# Design review: a nanobody against an Actinospica RelE/ParE family toxin

The starting design was a 116-residue nanobody (VHH) that sat against a mostly helical face of its target, a RelE/ParE family toxin from a type II toxin-antitoxin system of Actinospica.

Target sequence: MPRHKDKETDEEQRRTYWIDWKPAAIDAATLLYREDKLGAQLVLTAVYELGDNPRPGNSANLGRGGLRRLLLGYYRVLYKVSEKNATVTVIMVAKAPHPQ

Starting nanobody: QVQLVESGGGLVQPGGRLRLSCAASGFTLFIYLRQWYRQSPGTERELVAAIRVFRGRTDYGDSVKGRFTISRDNAKTTVYLEMNSLKPEDTATYYCSARDPRGTYWGRGTQVTVSS

This is the structural model for those sequences.
């Protein structure tokens, strides 16, 4: 059985990105925590995982400038990836309306 | 905003063991890194162990690797340093720290003395 080697994936997975926050995103996550503690914790976990993988399967490219949106259940994280600075900047955190 | 309190230090004989605790209080949501440092008189503060809060990845200083273990509780508010096979060279004040996007917070330290 032939072995597959994904060298590009291995090298990309080893790069670590800094996580930076816009002040408005800090405020939004803080507010979310006070009203939805478990949701805020899940969001923070997913945000810090971007440091090891800035383009996970539940994230969509929103066009130029490295802008992306992470979809996590009812939560949305708008963020930007800078390859030059090895930095993920969190721009916005939001909770979509519930079905109810 | 964040306060850190170390406990569990003391006097122990060589080869002994101790468990240090560091309790975090205040607004801890954004803390992403917890560390233990130590400092002996006349020396620079050195990194002992670190844990990444959200992924659990740990790192250790070369002189303690294999003897010390950093861990955290399920609520991720208390971090531990389990110290085994203690040596006189481990004698120091041990400080915990936490880092969030706004900076680094430090505890006051706890003394560990390893002596016959």
């Amino acid at each position: 059985m032939p072995r597959h080697k994904d060298k590009e994936t291995d090298e990309e997975q080893r790069r670590t990105y800094w996580i930076d926050w816009k002040p408005a995103a800090i405020d939004a996550a803080t507010l979310l925590y006070r009203e939805d503690k478990l949701g805020a914790q899940l969001v923070l976990t997913a945000v810090y995982e971007l440091g090891d993988n800035p383009r996970p399967g539940n994230s969509a490219n929103l066009g130029r400038g490295g802008l992306r949106r992470l979809l996590l259940g009812y939560y949305r994280v708008l963020y930007k990836v800078s390859e030059k600075n090895a930095t993920v900047t969190v721009i916005m955190v939001a909770k979509a309306p519930h079905p109810q | 905003q964040v306060q850190l309190v170390e406990s569990g230090g003391g006097l122990v004989q060589p080869g002994g063991r101790l468990r240090l605790s560091c309790a975090a209080s205040g607004f801890t949501l954004f803390i992403y890194l917890r560390q233990w440092y130590r400092q002996s008189p006349g020396t620079e503060r050195e990194l002992v162990a670190a844990i990444r809060v959200f992924r659990g990845r740990t790192d250790y200083g070369d002189s303690v690797k294999g003897r010390f273990t950093i861990s955290r509780d399920n609520a991720k508010t208390t971090v531990y340093l389990e110290m085994n096979s203690l040596k006189p060279e481990d004698t120091a004040t041990y400080y915990c720290s936490a880092r969030d996007p706004r900076g680094t917070y430090w505890g006051r330290g706890t003394q560990v003395t390893v002596s016959s």

Residues are numbered sequentially along each chain, without an antibody numbering scheme. In CDR1, the binder's F27 lay against target T30 and Y33, its L29 against Y33, A40 and L44, its F30 among W21, I26, A29 and L44, and its Y32 against Y48. In CDR2, F54 covered target L44, T45 and Y48, while R55 touched target E49 and formed a salt bridge with D52. From CDR3, P101 met target W21.

All structures and binding changes described here were computed from modelled interfaces, and none was measured. Each mutant was built on and compared with the parent sequence, meaning the best design at that point.

## 1. Y32N

Within the binder, the Y32N mutation left predicted affinity about the same. The asparagine kept the tyrosine's contact with target Y48 and added a hydrogen bond to it, while binder L29 picked up target Q41. The polar contact may have offset the loss of the ring. The mutation was not kept.

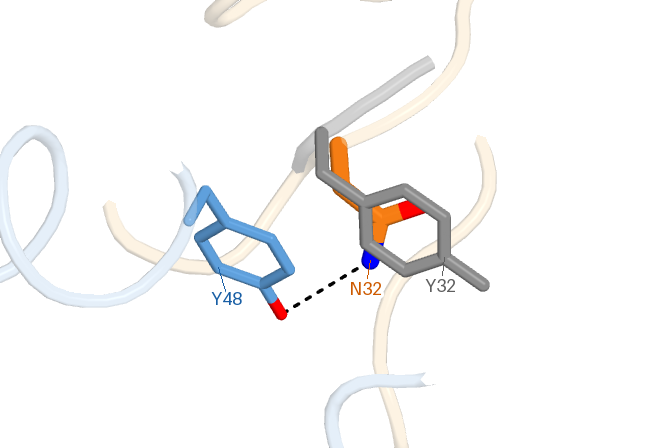
Y32N beside target Y48, with the old side chain in gray, the new one in orange and target residues in blue. Only one of the repeated predictions is pictured each time, with dashes for its possible hydrogen bonds; the text follows the consensus of the predictions, so the two can differ.

## 2. P101V

With P101V, the binder was predicted to hold the target more tightly. Proline in this CDR3 position had met only target W21, whereas valine also reached I26, probably covering more of that hydrophobic patch. Binder L29 again gained target Q41. P101V entered the parent sequence.

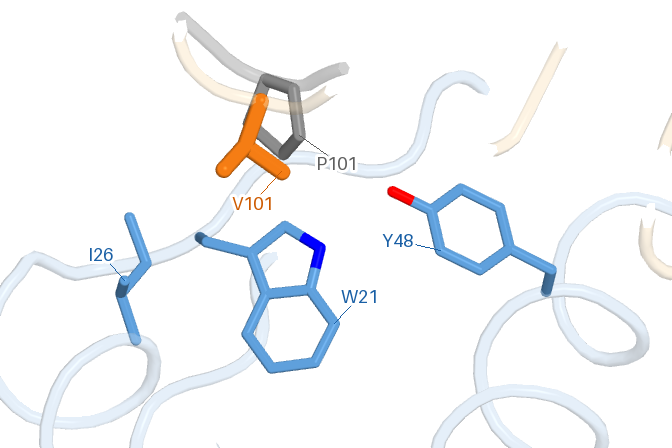
P101V with target W21, I26 and Y48.

## 3. F30R and Y32M

The mutant carrying F30R and Y32M bound far worse in the model, which could not place it reliably. Binder F30 had occupied the patch formed by target W21, I26, A29 and L44, and Y32 had touched target Y48. A charge in that nonpolar patch was a plausible cause, but the two mutations were not separated. Both were dropped.

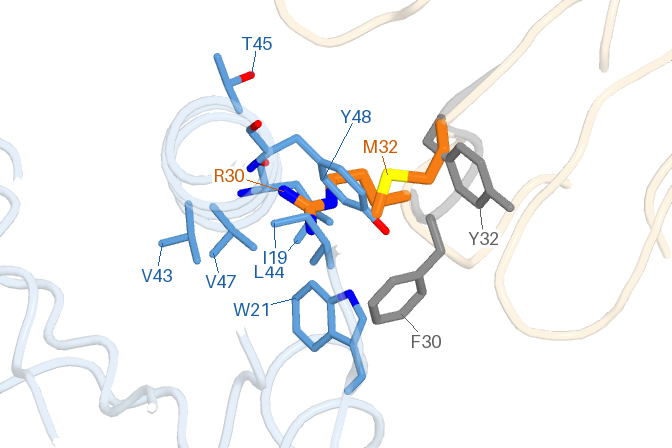
F30R and Y32M laid onto the earlier design's pose, with target I19, W21, V43, L44, T45, V47 and Y48.

## 4. F54R

The F54R mutation seemed to hurt predicted binding badly. The phenylalanine had rested on target L44, T45 and Y48, and with arginine no dependable binding arrangement emerged. A flexible, charged chain was presumably a poor substitute for a flat ring on this helix. The parent sequence stood.

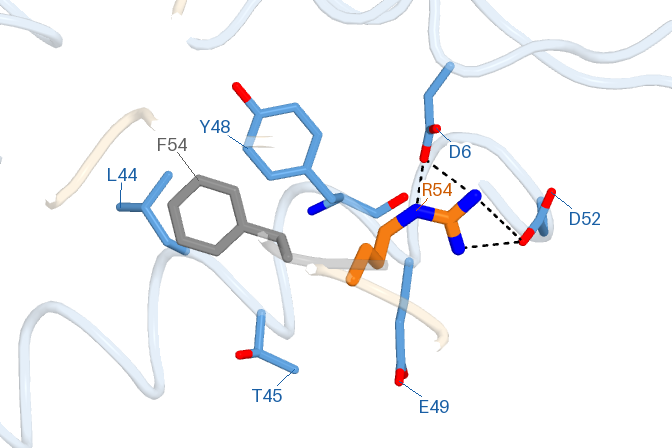
F54R with target D6, L44, T45, Y48, E49 and D52.

## 5. L29I

The outcome of L29I was a loss of predicted binding. In the parent sequence, the leucine reached target A29, Y33, A40, Q41 and L44, but isoleucine retained only Y33 and L44. The two are similarly hydrophobic, so branching closer to the backbone probably cost the side chain its reach. Leucine stayed.

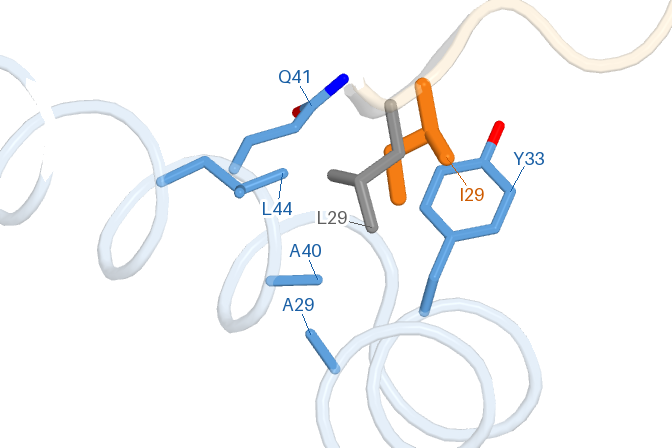
L29I among target A29, Y33, A40, Q41 and L44.

## 6. L29F

Within the binder, L29F increased predicted affinity. Phenylalanine touched the same target residues as leucine: A29, Y33, A40, Q41 and L44. The contacts alone therefore did not explain the gain, though the larger ring may have filled the space more fully. L29F joined P101V in the parent sequence.

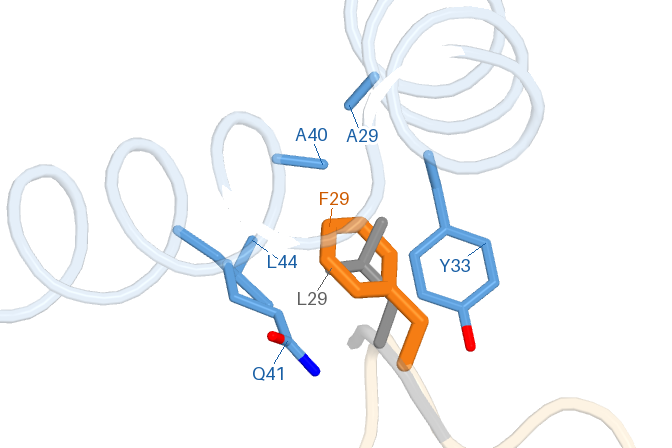
L29F among target A29, Y33, A40, Q41 and L44.

## 7. F54R

On the updated parent sequence, F54R was predicted to bind more loosely. This time the arginine could be placed, and it kept target L44 while losing T45 and Y48. That supported the idea that it could not cover the helix as the ring did. It was again set aside.

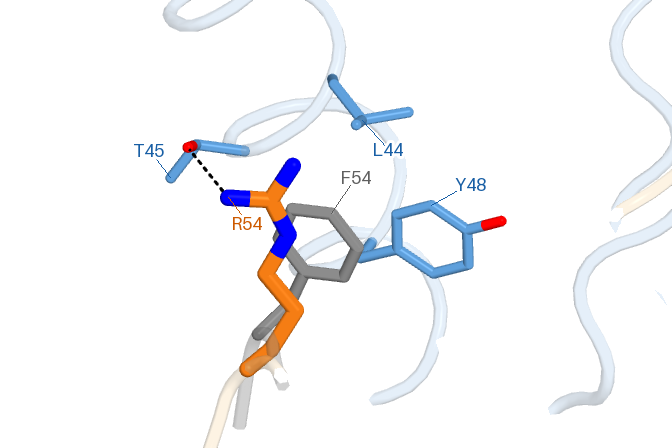
F54R with target L44, T45 and Y48.

## 8. F27L and Y32L

The mutant combining F27L and Y32L was computed to bind far worse, and its position on the target was uncertain. Two CDR1 rings had gone at once, one from target T30 and Y33 and the other from target Y48. Leucine may have offered too little surface, but this mutant alone could not show at which site. Neither mutation was kept.

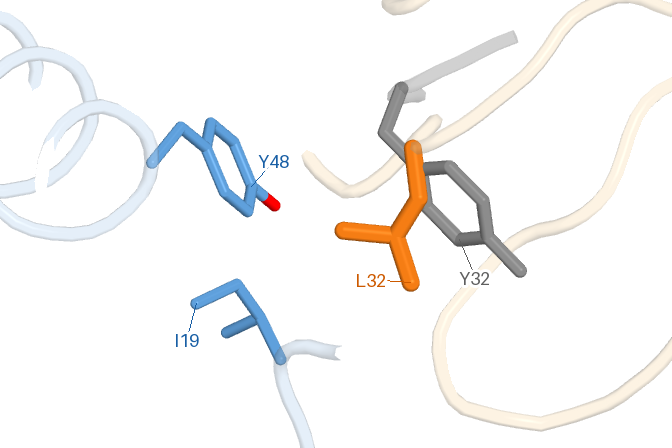
Y32L with target I19 and Y48.

## 9. R57Y

The R57Y mutation seemed to do little to predicted binding. In the parent sequence, this CDR2 arginine formed a salt bridge with target D52, and tyrosine replaced it with a hydrogen bond to the same residue. A neutral donor apparently served about as well as a positive charge. Arginine was retained.

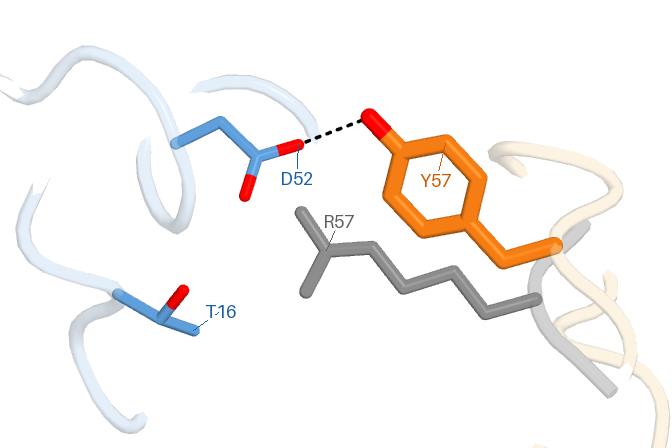
R57Y with target T16 and D52.

## 10. R102K

The outcome of R102K was a large loss of predicted binding, with no trustworthy model of the complex. This CDR3 arginine had only grazed target I26 and D27, and lysine preserved its charge, so the contacts did not explain the result. The parent sequence was unchanged.

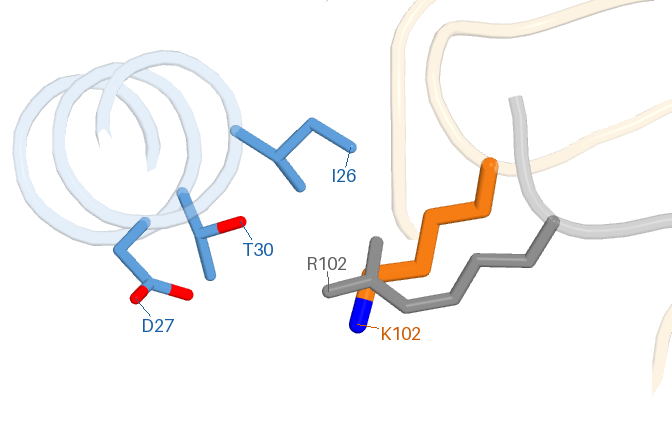
R102K near target I26, D27 and T30.

## 11. F30I and R55K

Together, F30I and R55K sharply decreased predicted affinity, and the binder could not be positioned with confidence. The first removed the ring lying among target W21, I26, A29 and L44, and the second altered the salt-bridge partner of target D52. Poorer filling of the patch or a changed ion-pair geometry could have been responsible. Both were discarded.

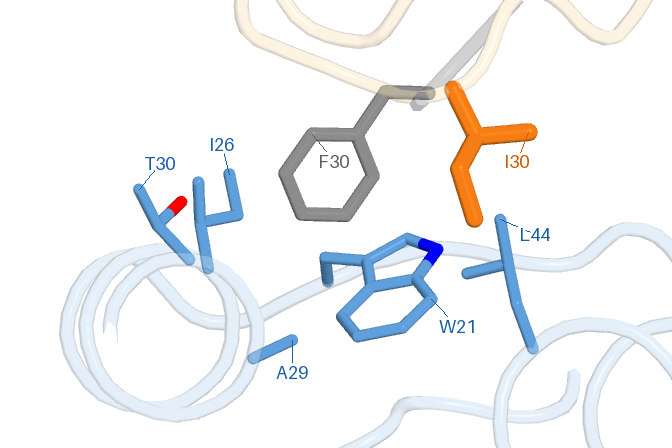
F30I laid onto the earlier design's pose, with target W21, I26, A29, T30 and L44.

## 12. F29H

With F29H, the binder was expected to hold the target far more loosely, and no convincing placement was found. Histidine kept a ring, but a smaller and more polar one, which probably suited the largely nonpolar site around target A29, Y33, A40, Q41 and L44 poorly. Phenylalanine stayed.

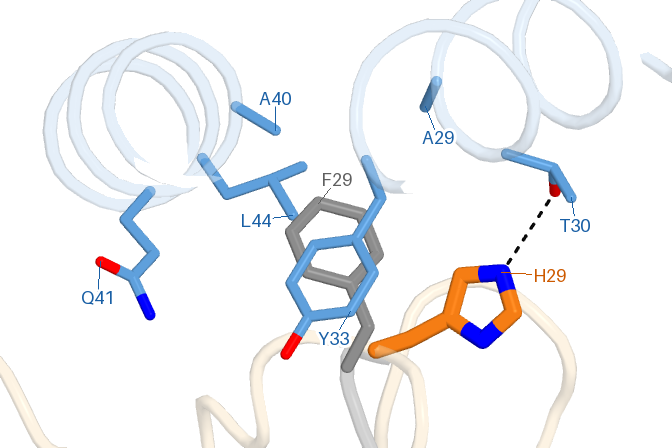
F29H with target A29, T30, Y33, A40, Q41 and L44.

## 13. F54V

The F54V mutant bound far worse in the model. Valine kept target T45 and Y48 but exchanged L44 for E49. The binder shifted on the target, and the backbone of its F30 gained a hydrogen bond to target Y48. The short side chain seemed unable to support the original arrangement, and it was not adopted.

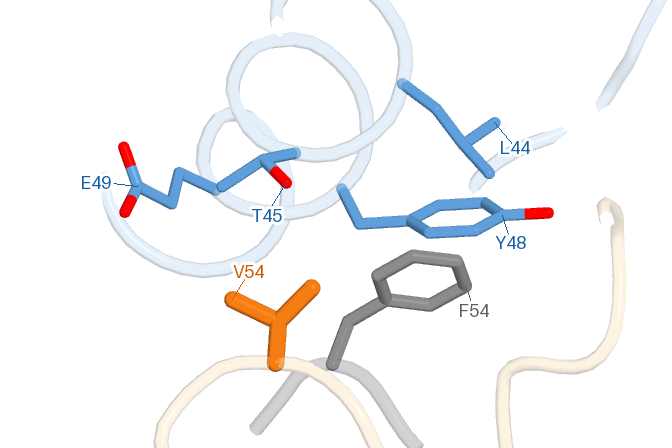
F54V with target L44, T45, Y48 and E49.

## 14. F27H

The F27H mutation seemed to hurt predicted binding severely. Phenylalanine had lain against target T30 and Y33, whereas histidine made no lasting target contact, perhaps because the smaller, polar ring was more easily given up to solvent. Binder R55 gained a contact with target E49, which did not compensate. The parent sequence stood.

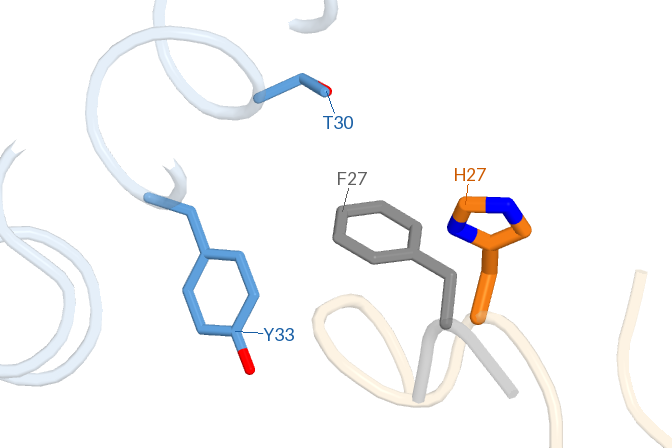
F27H with target T30 and Y33.

## 15. F29I and R57N

The outcome of F29I with R57N was a large predicted loss of binding. Isoleucine again held only target Y33 and L44, giving up A29, A40 and Q41. Asparagine lost the link to target D52 and found no stable partner. The earlier L29I result suggested that isoleucine contributed, but the share due to R57N was unknown. Neither was carried forward.

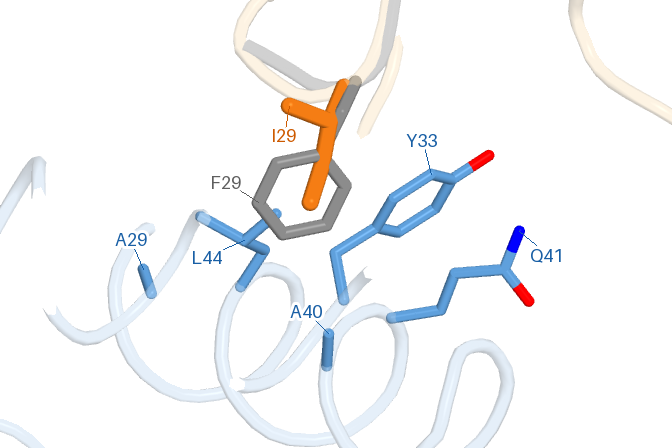
F29I among target A29, Y33, A40, Q41 and L44.

## 16. F54W

Within the binder, F54W decreased predicted affinity. Tryptophan preserved the contacts with target L44, T45 and Y48 and added Q41, so lost contacts could not account for the decline. The bulkier ring may have fitted the helix less comfortably. Phenylalanine was retained.

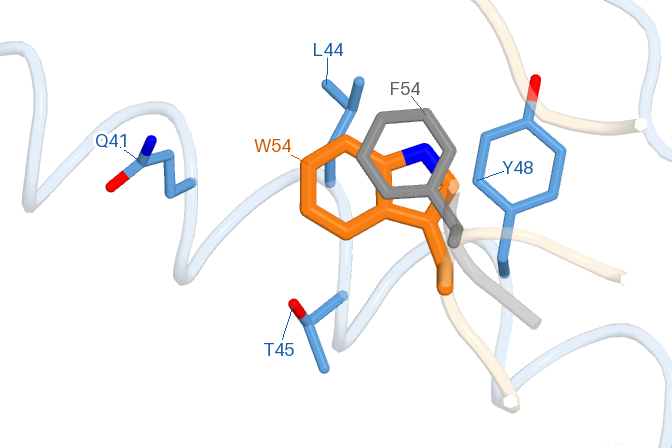
F54W with target Q41, L44, T45 and Y48.

## 17. F27L

With F27L alone, binding was predicted to be far looser. Like histidine, leucine lost target T30 and Y33 and made no persistent contact, suggesting that hydrophobicity without the phenyl ring's reach was insufficient. This mutation could by itself have accounted for the loss in mutant 8, leaving the effect of Y32L unresolved. It was dropped.

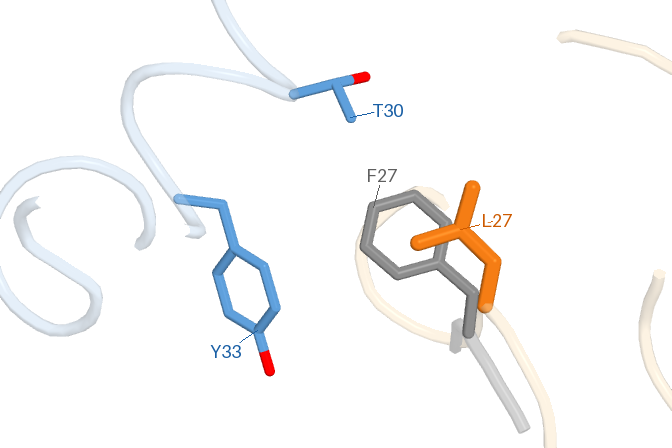
F27L with target T30 and Y33.

## 18. V101W

The V101W mutant was computed to bind worse. Despite its size, tryptophan touched only target I26 and lost W21, possibly because it could not fit where valine had. Binder R55 also moved its salt bridge from target D52 to E49 and lay against that glutamate. Valine stayed.

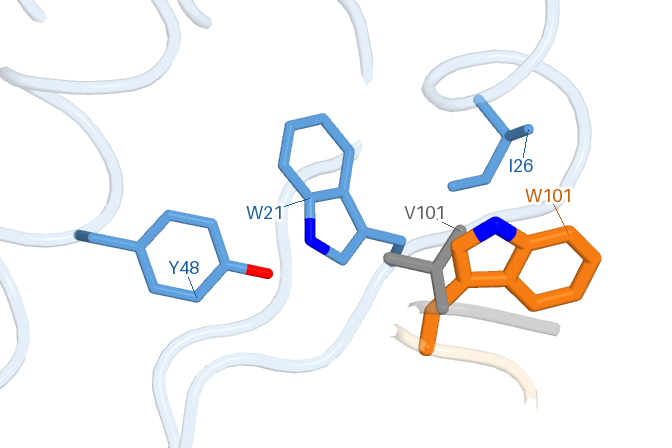
V101W with target W21, I26 and Y48.

## 19. F30W and R55T

The pairing of F30W and R55T seemed to help predicted binding. Tryptophan kept the contacts with target W21, I26, A29 and L44 and added a hydrogen bond to target T30, which a phenyl ring could not donate. Threonine gave up the salt bridge with target D52 and rested against E49. The added hydrogen bond was a plausible source of the gain, but neither mutation was tested alone. Both were kept.

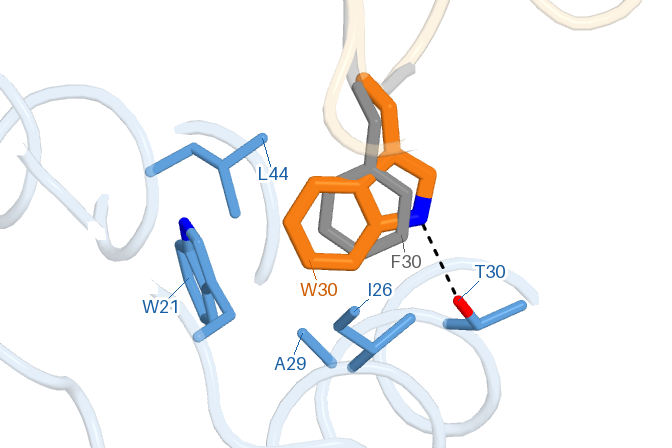
F30W with target W21, I26, A29, T30 and L44.

## The final design and what the target wants

The best design carried L29F, F30W, R55T and P101V. It was predicted to bind far better than the starting nanobody, and its interface was modelled with confidence.

Final nanobody: QVQLVESGGGLVQPGGRLRLSCAASGFTFWIYLRQWYRQSPGTERELVAAIRVFTGRTDYGDSVKGRFTISRDNAKTTVYLEMNSLKPEDTATYYCSARDVRGTYWGRGTQVTVSS

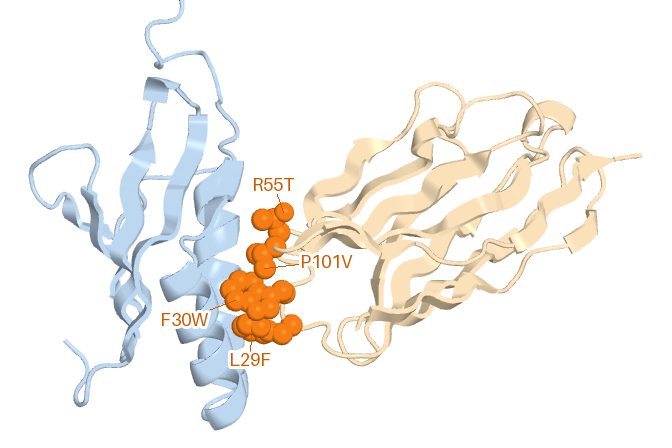
The whole final complex, with the target in pale blue, the binder in pale orange and the side chains that differ from the start as orange spheres.

The predictions favored an aromatic core at binder positions 27, 29, 30 and 54. In the final model, the binder's F27 lay on target Y33, and its F29 spanned Y33, A40, Q41 and L44. Its W30 filled the patch of target W21, I26, A29 and L44 while bonding to T30, and its F54 covered L44, T45 and Y48. Phenylalanine was the best residue tried at 27, 29 and 54, while tryptophan at 30 was favored in combination with T55. At binder position 101, the compact, hydrophobic valine did best, bridging target W21 and I26.

The polar edge appeared more tolerant. Binder position 32 accepted asparagine against target Y48, and position 57 accepted tyrosine as a partner for target D52. The final design did without the salt bridge from position 55, while its R57 still paired with target D52 and hydrogen-bonded to T16.

The predictions argued against histidine at binder positions 27 and 29, leucine at 27, isoleucine at 29, and arginine or valine at 54. Extra bulk was no general remedy, since tryptophan fared worse at both 54 and 101. Arginine and isoleucine at 30 were suspect, although seen only in double mutants. The predictions also favored keeping binder R102, where even lysine was costly despite the arginine's marginal contact with the target.